# Side-chain changes in a minibinder for a DUF2249 protein

The target is a DUF2249 domain-containing protein from Pseudomonadota.

Target sequence: MLVETTLDARDMAPPEPFDKATAILRQLQSGQYLRMLHRRVPYPLFEFCRAMSLAYTVQEGATAACEIIIYFPADEQALRQRGVL

Starting binder: MTVAQEIKANYDEFKALVDKIMKSGKEKKYKRKLKAKVKEVLPELDDDDLIDMASFILGIMVSNLALQN

Predicted complex (target, then binder):
């Protein structure tokens, strides 16, 4: 069973989006994933994901919001089957 | 050079700044110095990424996480 945590960072000023996302990610366990909404592509967060062996996808929506899914690689197939990825 | 490689090349200096942040009672001073060092090492970052990168470096040095290329 996959559990989503959502972080809407669109109205946050740096470094709050990074600090809140990484706090969530440090506690993340297999079967959980983060969906993050952001005003821009958060490249330093991706350095953190690489350091934590987490995978991510970036989806740019029609609303100009950046939507990022951060997950464990082992959960990728299940997330694709569910339509999250 | 990658971001990870640049941080590794300056590791001792970043670590010294992070240690001062954690231990000195002068957190605001040394966070400002950390941000300045990030700008020196990665001059292409805009201000938002610079602030986030300083937080990343603080977090990895406190946690002793390995950097990956």
């Amino acid at each position: 069973m996959l559990v989503e945590t959502t972080l809407d960072a669109r109205d946050m000023a740096p470094p709050e989006p990074f600090d809140k996302a990484t706090a969530i990610l440090r506690q993340l366990q297999s079967g959980q994933y983060l969906r993050m909404l952001h005003r821009r592509v958060p490249y330093p967060l991706f350095e953190f994901c690489r350091a934590m062996s987490l995978a991510y996808t970036v989806q740019e929506g029609a609303t100009a919001a950046c939507e990022i899914i951060i997950y464990f690689p082992a959960d990728e197939q299940a997330l694709r089957q569910r339509g999250v990825l | 050079m990658t971001v990870a490689q640049e941080i590794k090349a300056n590791y001792d200096e970043f670590k010294a700044l992070v240690d001062k942040i954690m231990k000195s009672g002068k957190e605001k001073k040394y966070k400002r110095k950390l941000k300045a060092k990030v700008k020196e090492v990665l001059p292409e970052l805009d201000d938002d990424d610079l602030i986030d990168m300083a937080s990343f470096i603080l977090g990895i040095m406190v946690s002793n996480l390995a950097l990956q290329n």

All structures and binding effects here are computed rather than measured, so they may be mistaken.

## 1. D52V

Binder Asp52, in helix 3, lies against target Phe18 and Pro44 and forms a salt bridge with Arg40. How does binding shift, if at all, with D52V?

Prediction: It shifts downward, and the starting design remains the parent. No reliable bound arrangement emerges. Valine probably suffers because it cannot pair with arginine, and its branched shape also suits helices poorly.

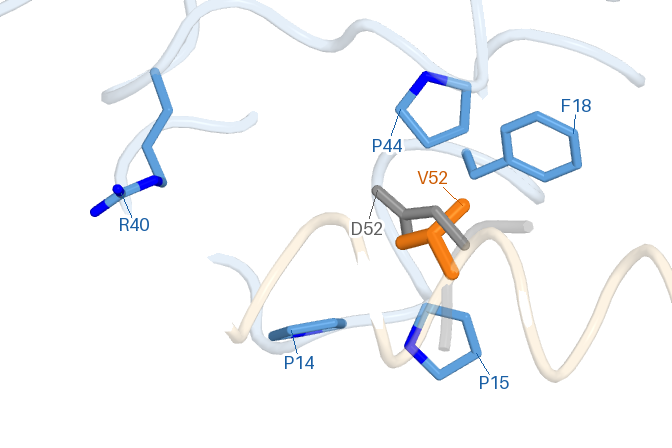
D52V beside target Phe18, Arg40 and Pro44, with the old side chain gray, the new one orange and target residues blue. Here and below, any dashes link polar atoms that lie close in one sampled model; some don't hold up in repeat predictions, and the text doesn't count them.

## 2. I51L

Binder Ile51, in helix 3, rests on the target's loop residues Pro14 and Pro15. Does I51L weaken binding?

Prediction: No, it strengthens modelled binding, and this candidate becomes the parent. Leu51 keeps both proline contacts, while binder Ser55 gains a hydrogen bond to target Asp19. Leucine branches farther from the backbone, which may let the helix settle more comfortably.

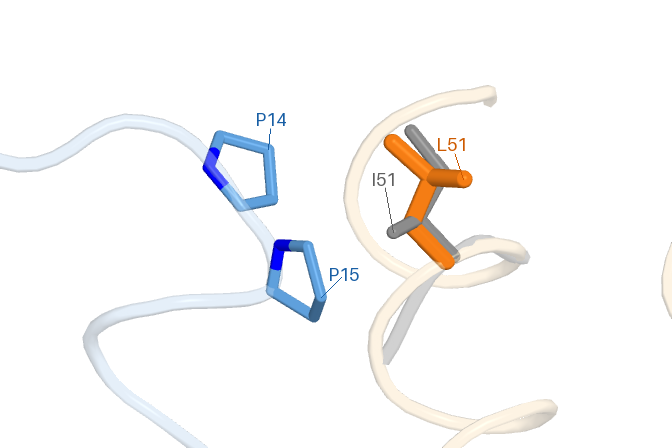
I51L beside target Pro14 and Pro15.

## 3. D52K and L65N

Binder Asp52 pairs with target Arg40 and touches Phe18 and Pro44, while the binder's loop residue Leu65 meets target Ala51 and Met52. Would D52K with L65N count as affinity-maturing?

Prediction: No, expected affinity erodes sharply, and the parent stays. The binder cannot be placed with confidence. Lysine may repel Arg40 and asparagine may give up nonpolar packing, but their effects cannot be separated.

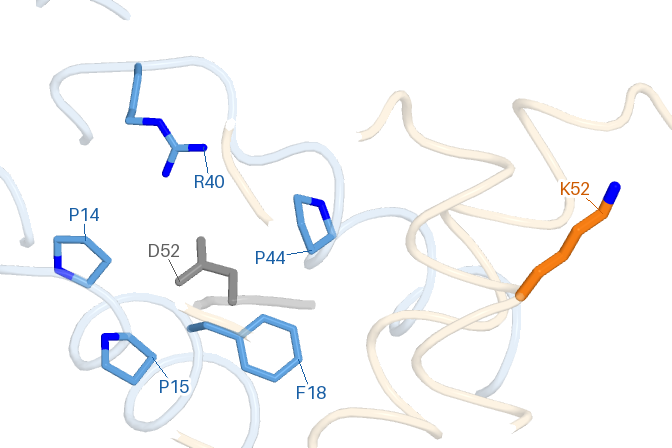
D52K overlaid on the parent's pose, near target Phe18, Arg40 and Pro44.

## 4. K23T

Binder Lys23, in helix 1, makes no lasting contact with the target. Does K23T tend to improve or spoil binding?

Prediction: It seems to do neither, and the change is not kept. Thr23 also stays clear of the target, which probably explains why losing this charge matters little.

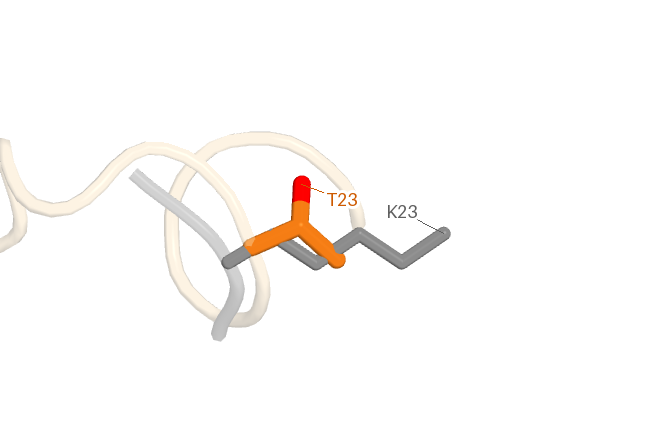
K23T, with no target residue near enough to draw.

## 5. D49S

Binder Asp49, in helix 3, forms a salt bridge with target Arg40 and leans on Pro44. Which way, if either, does D49S move binding?

Prediction: It moves far downward, so Asp49 stays. The candidate has no dependable binding geometry. Serine is short and neutral, and the result suggests that a carboxylate here helps hold the binder against Arg40.

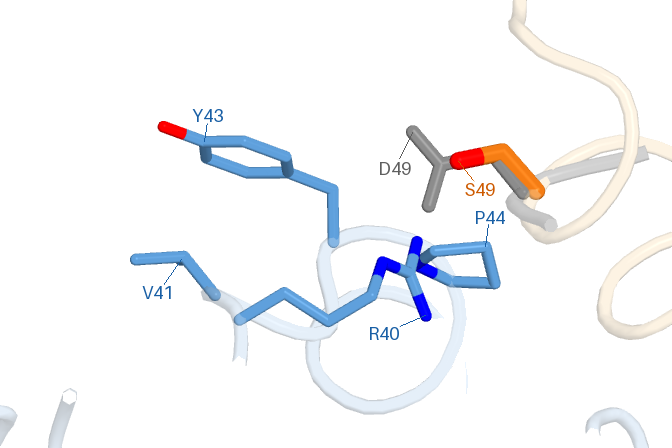
D49S overlaid on the parent's pose, near target Arg40, Val41, Tyr43 and Pro44.

## 6. L42F and L65I

Both binder residues lie in loops: Leu42 has no consistent target contact, and Leu65 sits against target Ala51 and Met52. Do L42F and L65I weaken binding?

Prediction: No, they greatly strengthen computed binding, and both pass into the new parent. Phe42 makes no regular contact, Ile65 only grazes target Arg26, Ala51 and Met52, and binder Gln68 stops packing against target Arg50. These contacts do not explain the gain, and neither change can be credited alone.

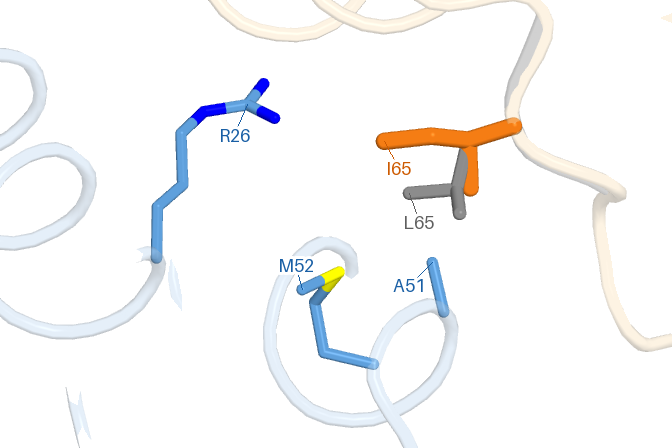
L65I beside target Arg26, Ala51 and Met52.

## 7. L51K and A66M

Binder Leu51 covers target Pro14 and Pro15, and the binder's loop residue Ala66 brushes target Ala51. Would L51K with A66M mature affinity?

Prediction: No, predicted affinity falls steeply, and neither is kept. Lys51 reaches Pro14 but loses Pro15, and Met66 finds no stable partner. A charged side chain plausibly suits the nonpolar proline rings less well, though A66M may share the blame.

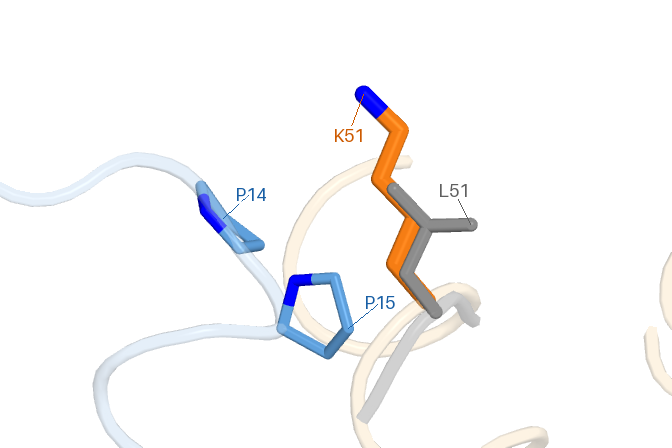
L51K beside target Pro14 and Pro15.

## 8. N10R and Q68E

Binder Asn10, in helix 1, has no persistent target contact, while the binder's loop residue Gln68 hydrogen-bonds to the backbone of target Arg50. Are N10R and Q68E likely to improve or spoil binding?

Prediction: They are expected to spoil it badly, and the parent stands. The binder's placement becomes uncertain. Glutamate lacks glutamine's hydrogen-bond donor, which might matter at the target backbone, but an indirect effect of N10R is also possible.

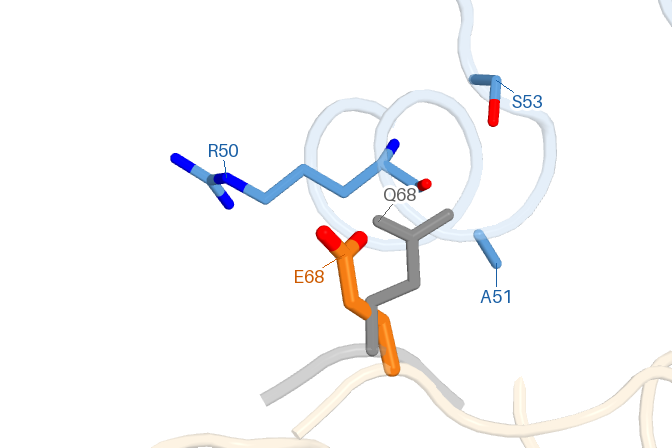
Q68E beside target Arg50, Ala51 and Ser53.

## 9. L51Y and F56D

In helix 3, binder Leu51 contacts target Pro14 and Pro15, and binder Phe56 nestles among target Phe18, Glu47 and Phe48. How does binding respond to L51Y with F56D?

Prediction: It drops a long way, and both are discarded. No convincing complex forms in the model. Aspartate would replace an aromatic ring with a negative charge near Glu47, a likely penalty, while tyrosine may crowd the prolines.

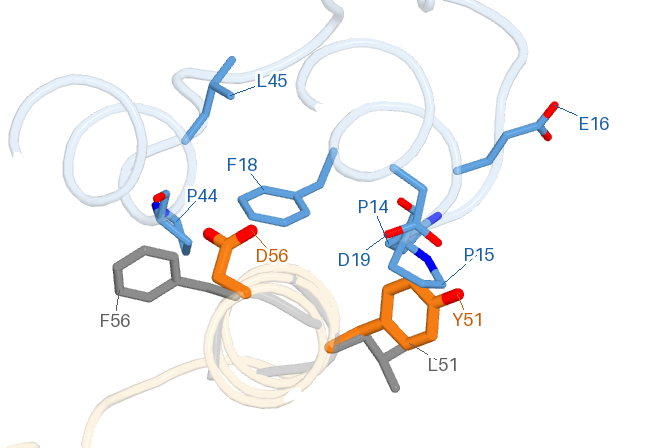
F56D and L51Y overlaid on the parent's pose, near target Pro14, Pro15, Phe18 and Pro44.

## 10. D48E

Binder Asp48, in helix 3, touches target Pro14 and Arg40, forming a salt bridge with the latter. Does D48E weaken binding?

Prediction: No, modelled binding looks unaffected, and the parent keeps Asp48. Glu48 makes the same contacts, while binder Asp46 gains a salt bridge to Arg40 and binder Asp52 loses its own. The acidic cluster seems able to share this arginine in more than one way.

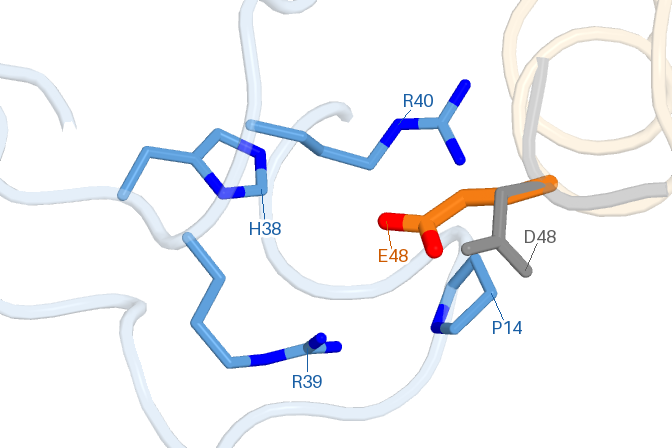
D48E beside target Pro14, His38, Arg39 and Arg40.

## 11. D48L and S63Y

Binder Asp48 pairs with target Arg40 beside Pro14, and binder Ser63, farther along helix 3, just reaches target Arg26. Would D48L with S63Y be considered affinity-maturing?

Prediction: No, computed affinity erodes severely, and the parent is unchanged. The model settles on no trustworthy pose. Leucine removes a charge from the cluster around Arg40, a plausible cause, though the bulkier Tyr63 could contribute.

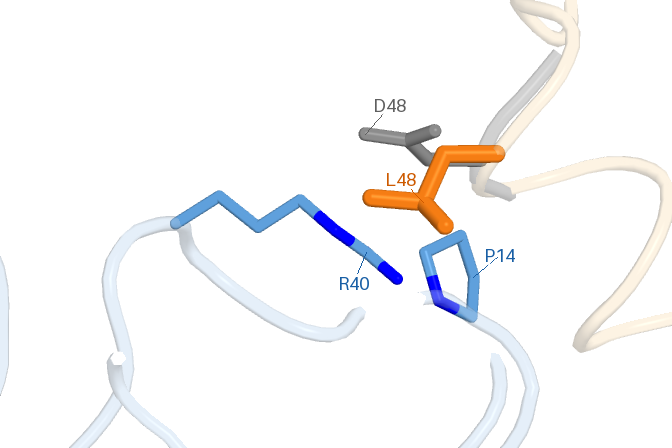
D48L overlaid on the parent's pose, near target Pro14 and Arg40.

## 12. G59T and S63N

Binder Gly59 and Ser63, a turn apart in helix 3, each make only glancing contact with target Arg26. Do G59T and S63N tend to improve or spoil binding?

Prediction: They tend to improve it, making this candidate the parent. Thr59 lightly touches target Phe18, Thr22, Arg26 and Phe48, and Asn63 lies against Arg26 and hydrogen-bonds to it. Binder Ile65 now packs against target Phe48 and Met52, and binder Gln68 against target Arg50. Together the changes may seat this end of the binder more snugly.

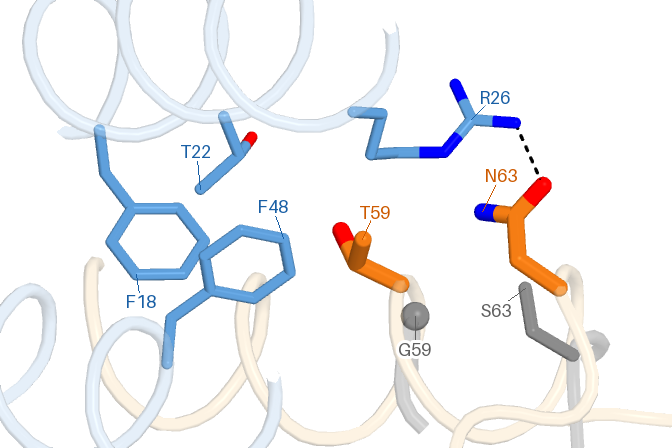
G59T and S63N beside target Phe18, Thr22, Arg26 and Phe48.

## 13. L51M and Q68K

Binder Leu51 sits on target Pro14 and Pro15, and binder Gln68 on target Arg50. Does binding shift with L51M and Q68K?

Prediction: It does not shift appreciably, so neither is carried forward. Met51 retains both prolines, while Lys68 touches target Ala51 and hydrogen-bonds to target Ser53. Each may be a fair substitute, although opposing effects could also cancel.

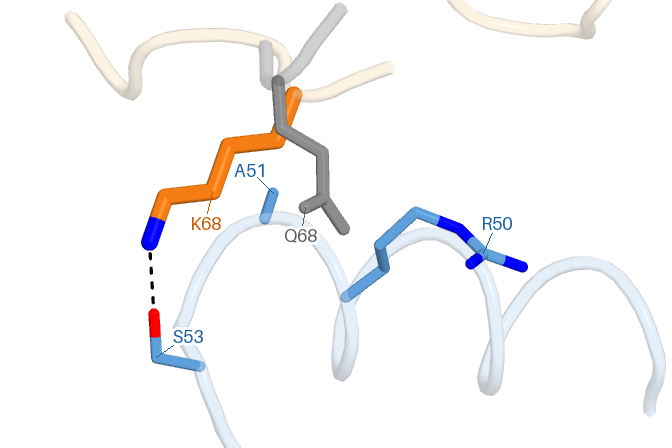
Q68K beside target Arg50, Ala51 and Ser53.

## 14. M53W

Binder Met53, in helix 3, rests against target Pro44. Does M53W weaken binding?

Prediction: Yes, binding is expected to weaken, and Met53 stays. Trp53 reaches target Tyr43 and Glu47 as well as Pro44, but binder Val3, Asp48 and Asp49 lose their packing against target Glu47, Arg40 and Pro44, respectively. The large ring apparently gains its contacts by displacing its neighbours.

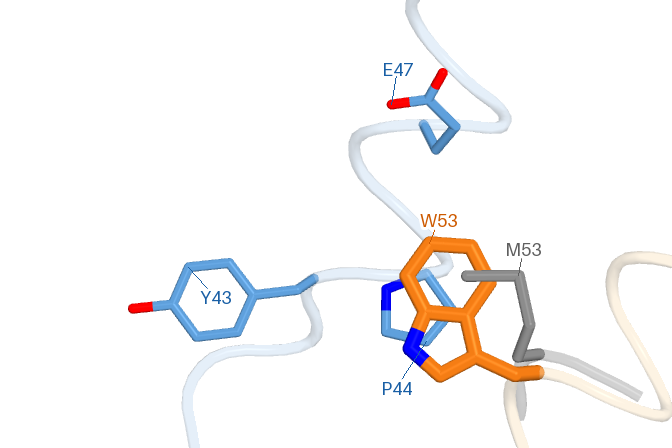
M53W beside target Tyr43, Pro44 and Glu47.

## 15. F56Y and N63D

Binder Phe56 fits against target Phe18, Glu47 and Phe48, and binder Asn63 hydrogen-bonds to target Arg26. Would F56Y with N63D mature affinity?

Prediction: No, predicted affinity erodes, and the parent holds. Tyr56 keeps the same neighbours and Asp63 forms a salt bridge with Arg26. Binder Thr59 gains packing against target Phe48 as binder Ile65 loses it. Shielding the new hydroxyl or charge from water may cost more than the salt bridge returns.

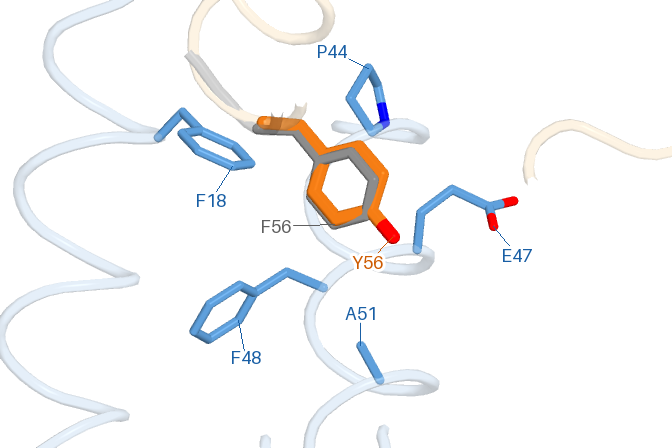
F56Y beside target Phe18, Glu47 and Phe48.

## 16. F56N and N63W

In the parent, Phe56 contacts target Phe18, Glu47 and Phe48, and binder Asn63 engages target Arg26. Would F56N with N63W help or spoil binding?

Prediction: The pair is expected to spoil it greatly and is dropped. No well-defined bound position remains. Small, polar asparagine probably cannot replace the ring against the target's phenylalanines, though tryptophan's part is not isolated.

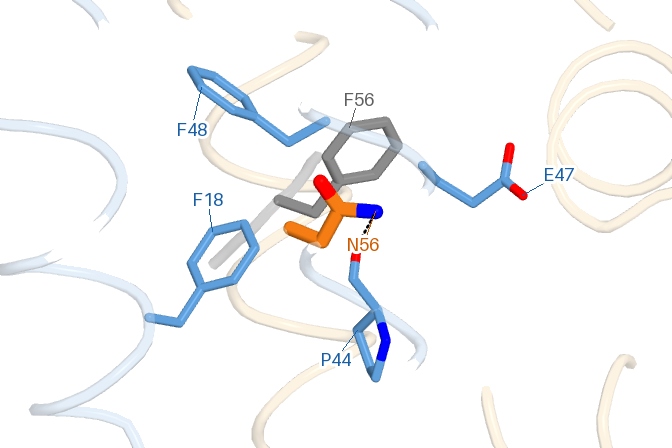
F56N beside target Phe18, Pro44, Glu47 and Phe48.

## 17. S55M and I65K

Binder Ser55, in helix 3, touches target Phe18 and hydrogen-bonds to Asp19, while binder Ile65 lies on target Phe48 and Met52. How do S55M and I65K shift binding, if at all?

Prediction: They shift it strongly downward, leaving the parent in place. The modelled complex is unreliable. Methionine gives up the hydroxyl and may be too large, while lysine brings charge to a nonpolar patch; either could be responsible.

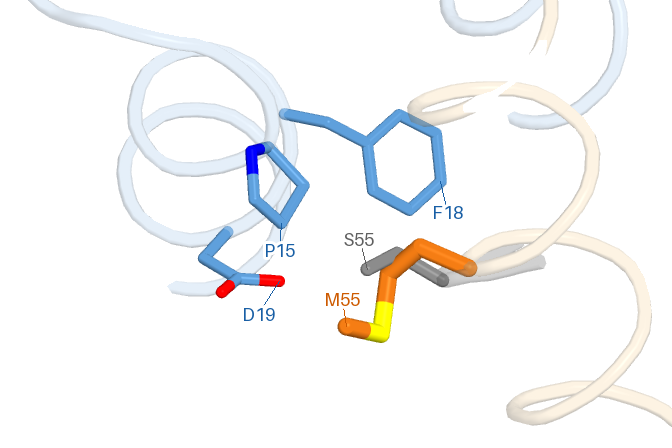
S55M beside target Pro15, Phe18 and Asp19.

## 18. N63F

Binder Asn63 lies along target Arg26 and hydrogen-bonds to it. Does N63F weaken binding?

Prediction: No, computed binding looks about the same, and Asn63 stays. Phe63 still rests against Arg26 without the hydrogen bond. That bond seems dispensable, perhaps because an aromatic ring can also interact favorably with arginine.

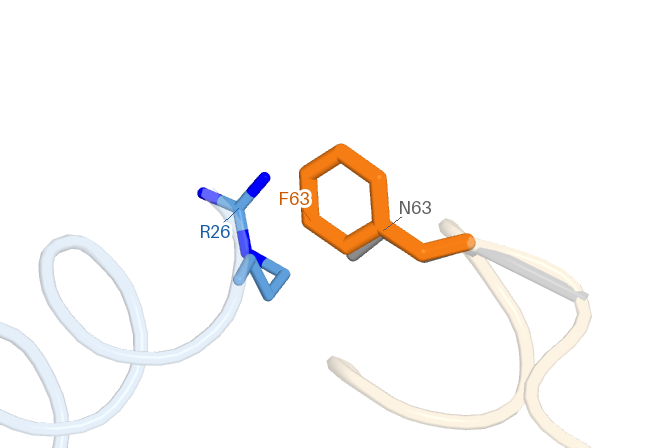
N63F beside target Arg26.

## 19. I60L

Binder Ile60, in helix 3, only skims target Phe48. Would I60L be an affinity-maturing change?

Prediction: No, expected affinity stays flat, and the parent is retained. Leu60 skims target Ala51 instead, and binder Gln68 trades its contact with target Arg50 for a hydrogen bond to target Ser53. Position 60 is probably too peripheral for so mild a swap to matter.

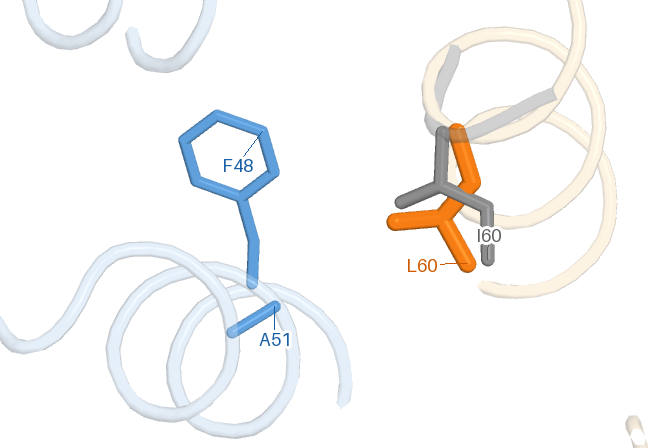
I60L beside target Phe48 and Ala51.

## What does this target want from a binder?

The best design overall is candidate 12, which carries L42F, I51L, G59T, S63N and L65I. It is predicted to bind far better than the start, with a confidently modelled interface.

Final binder: MTVAQEIKANYDEFKALVDKIMKSGKEKKYKRKLKAKVKEVFPELDDDDLLDMASFILTIMVNNIALQN

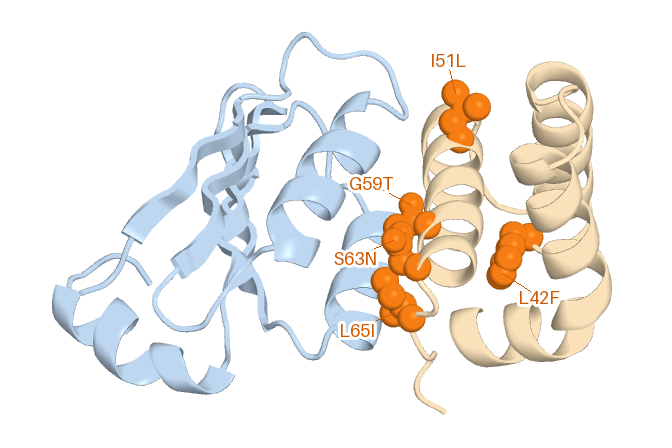
The whole final complex, with the target pale blue, the binder pale orange and side chains that differ from the start as orange spheres.

The predictions favor an interface carried by binder helix 3, with acidic side chains at 48, 49 and 52 around target Arg40. Single changes support the need for Asp49 and Asp52, while position 48 accepts either acid.

Beside this cluster, they favor closely fitted nonpolar groups: binder Leu51, or perhaps methionine, on target Pro14 and Pro15; binder Met53 on target Pro44; and binder Phe56 against target Phe18 and Phe48. A small hydrogen-bonding residue at binder position 55 appears to suit target Asp19. The evidence for 55 and 56 comes only from paired changes.

Farther along the binder, the predictions favor Thr59 together with Asn63 near target Arg26, although phenylalanine serves about as well at 63. They also favor binder Ile65, near target Phe48 and Met52, in combination with binder Phe42, whose role the contacts leave unexplained.

They argue against neutralizing or reversing the binder's charges around target Arg40, placing tryptophan at 53 and, less certainly, putting polar or charged groups at 51, 56 or 65. An added contact or salt bridge does not by itself raise predicted affinity, particularly when existing packing is lost with it.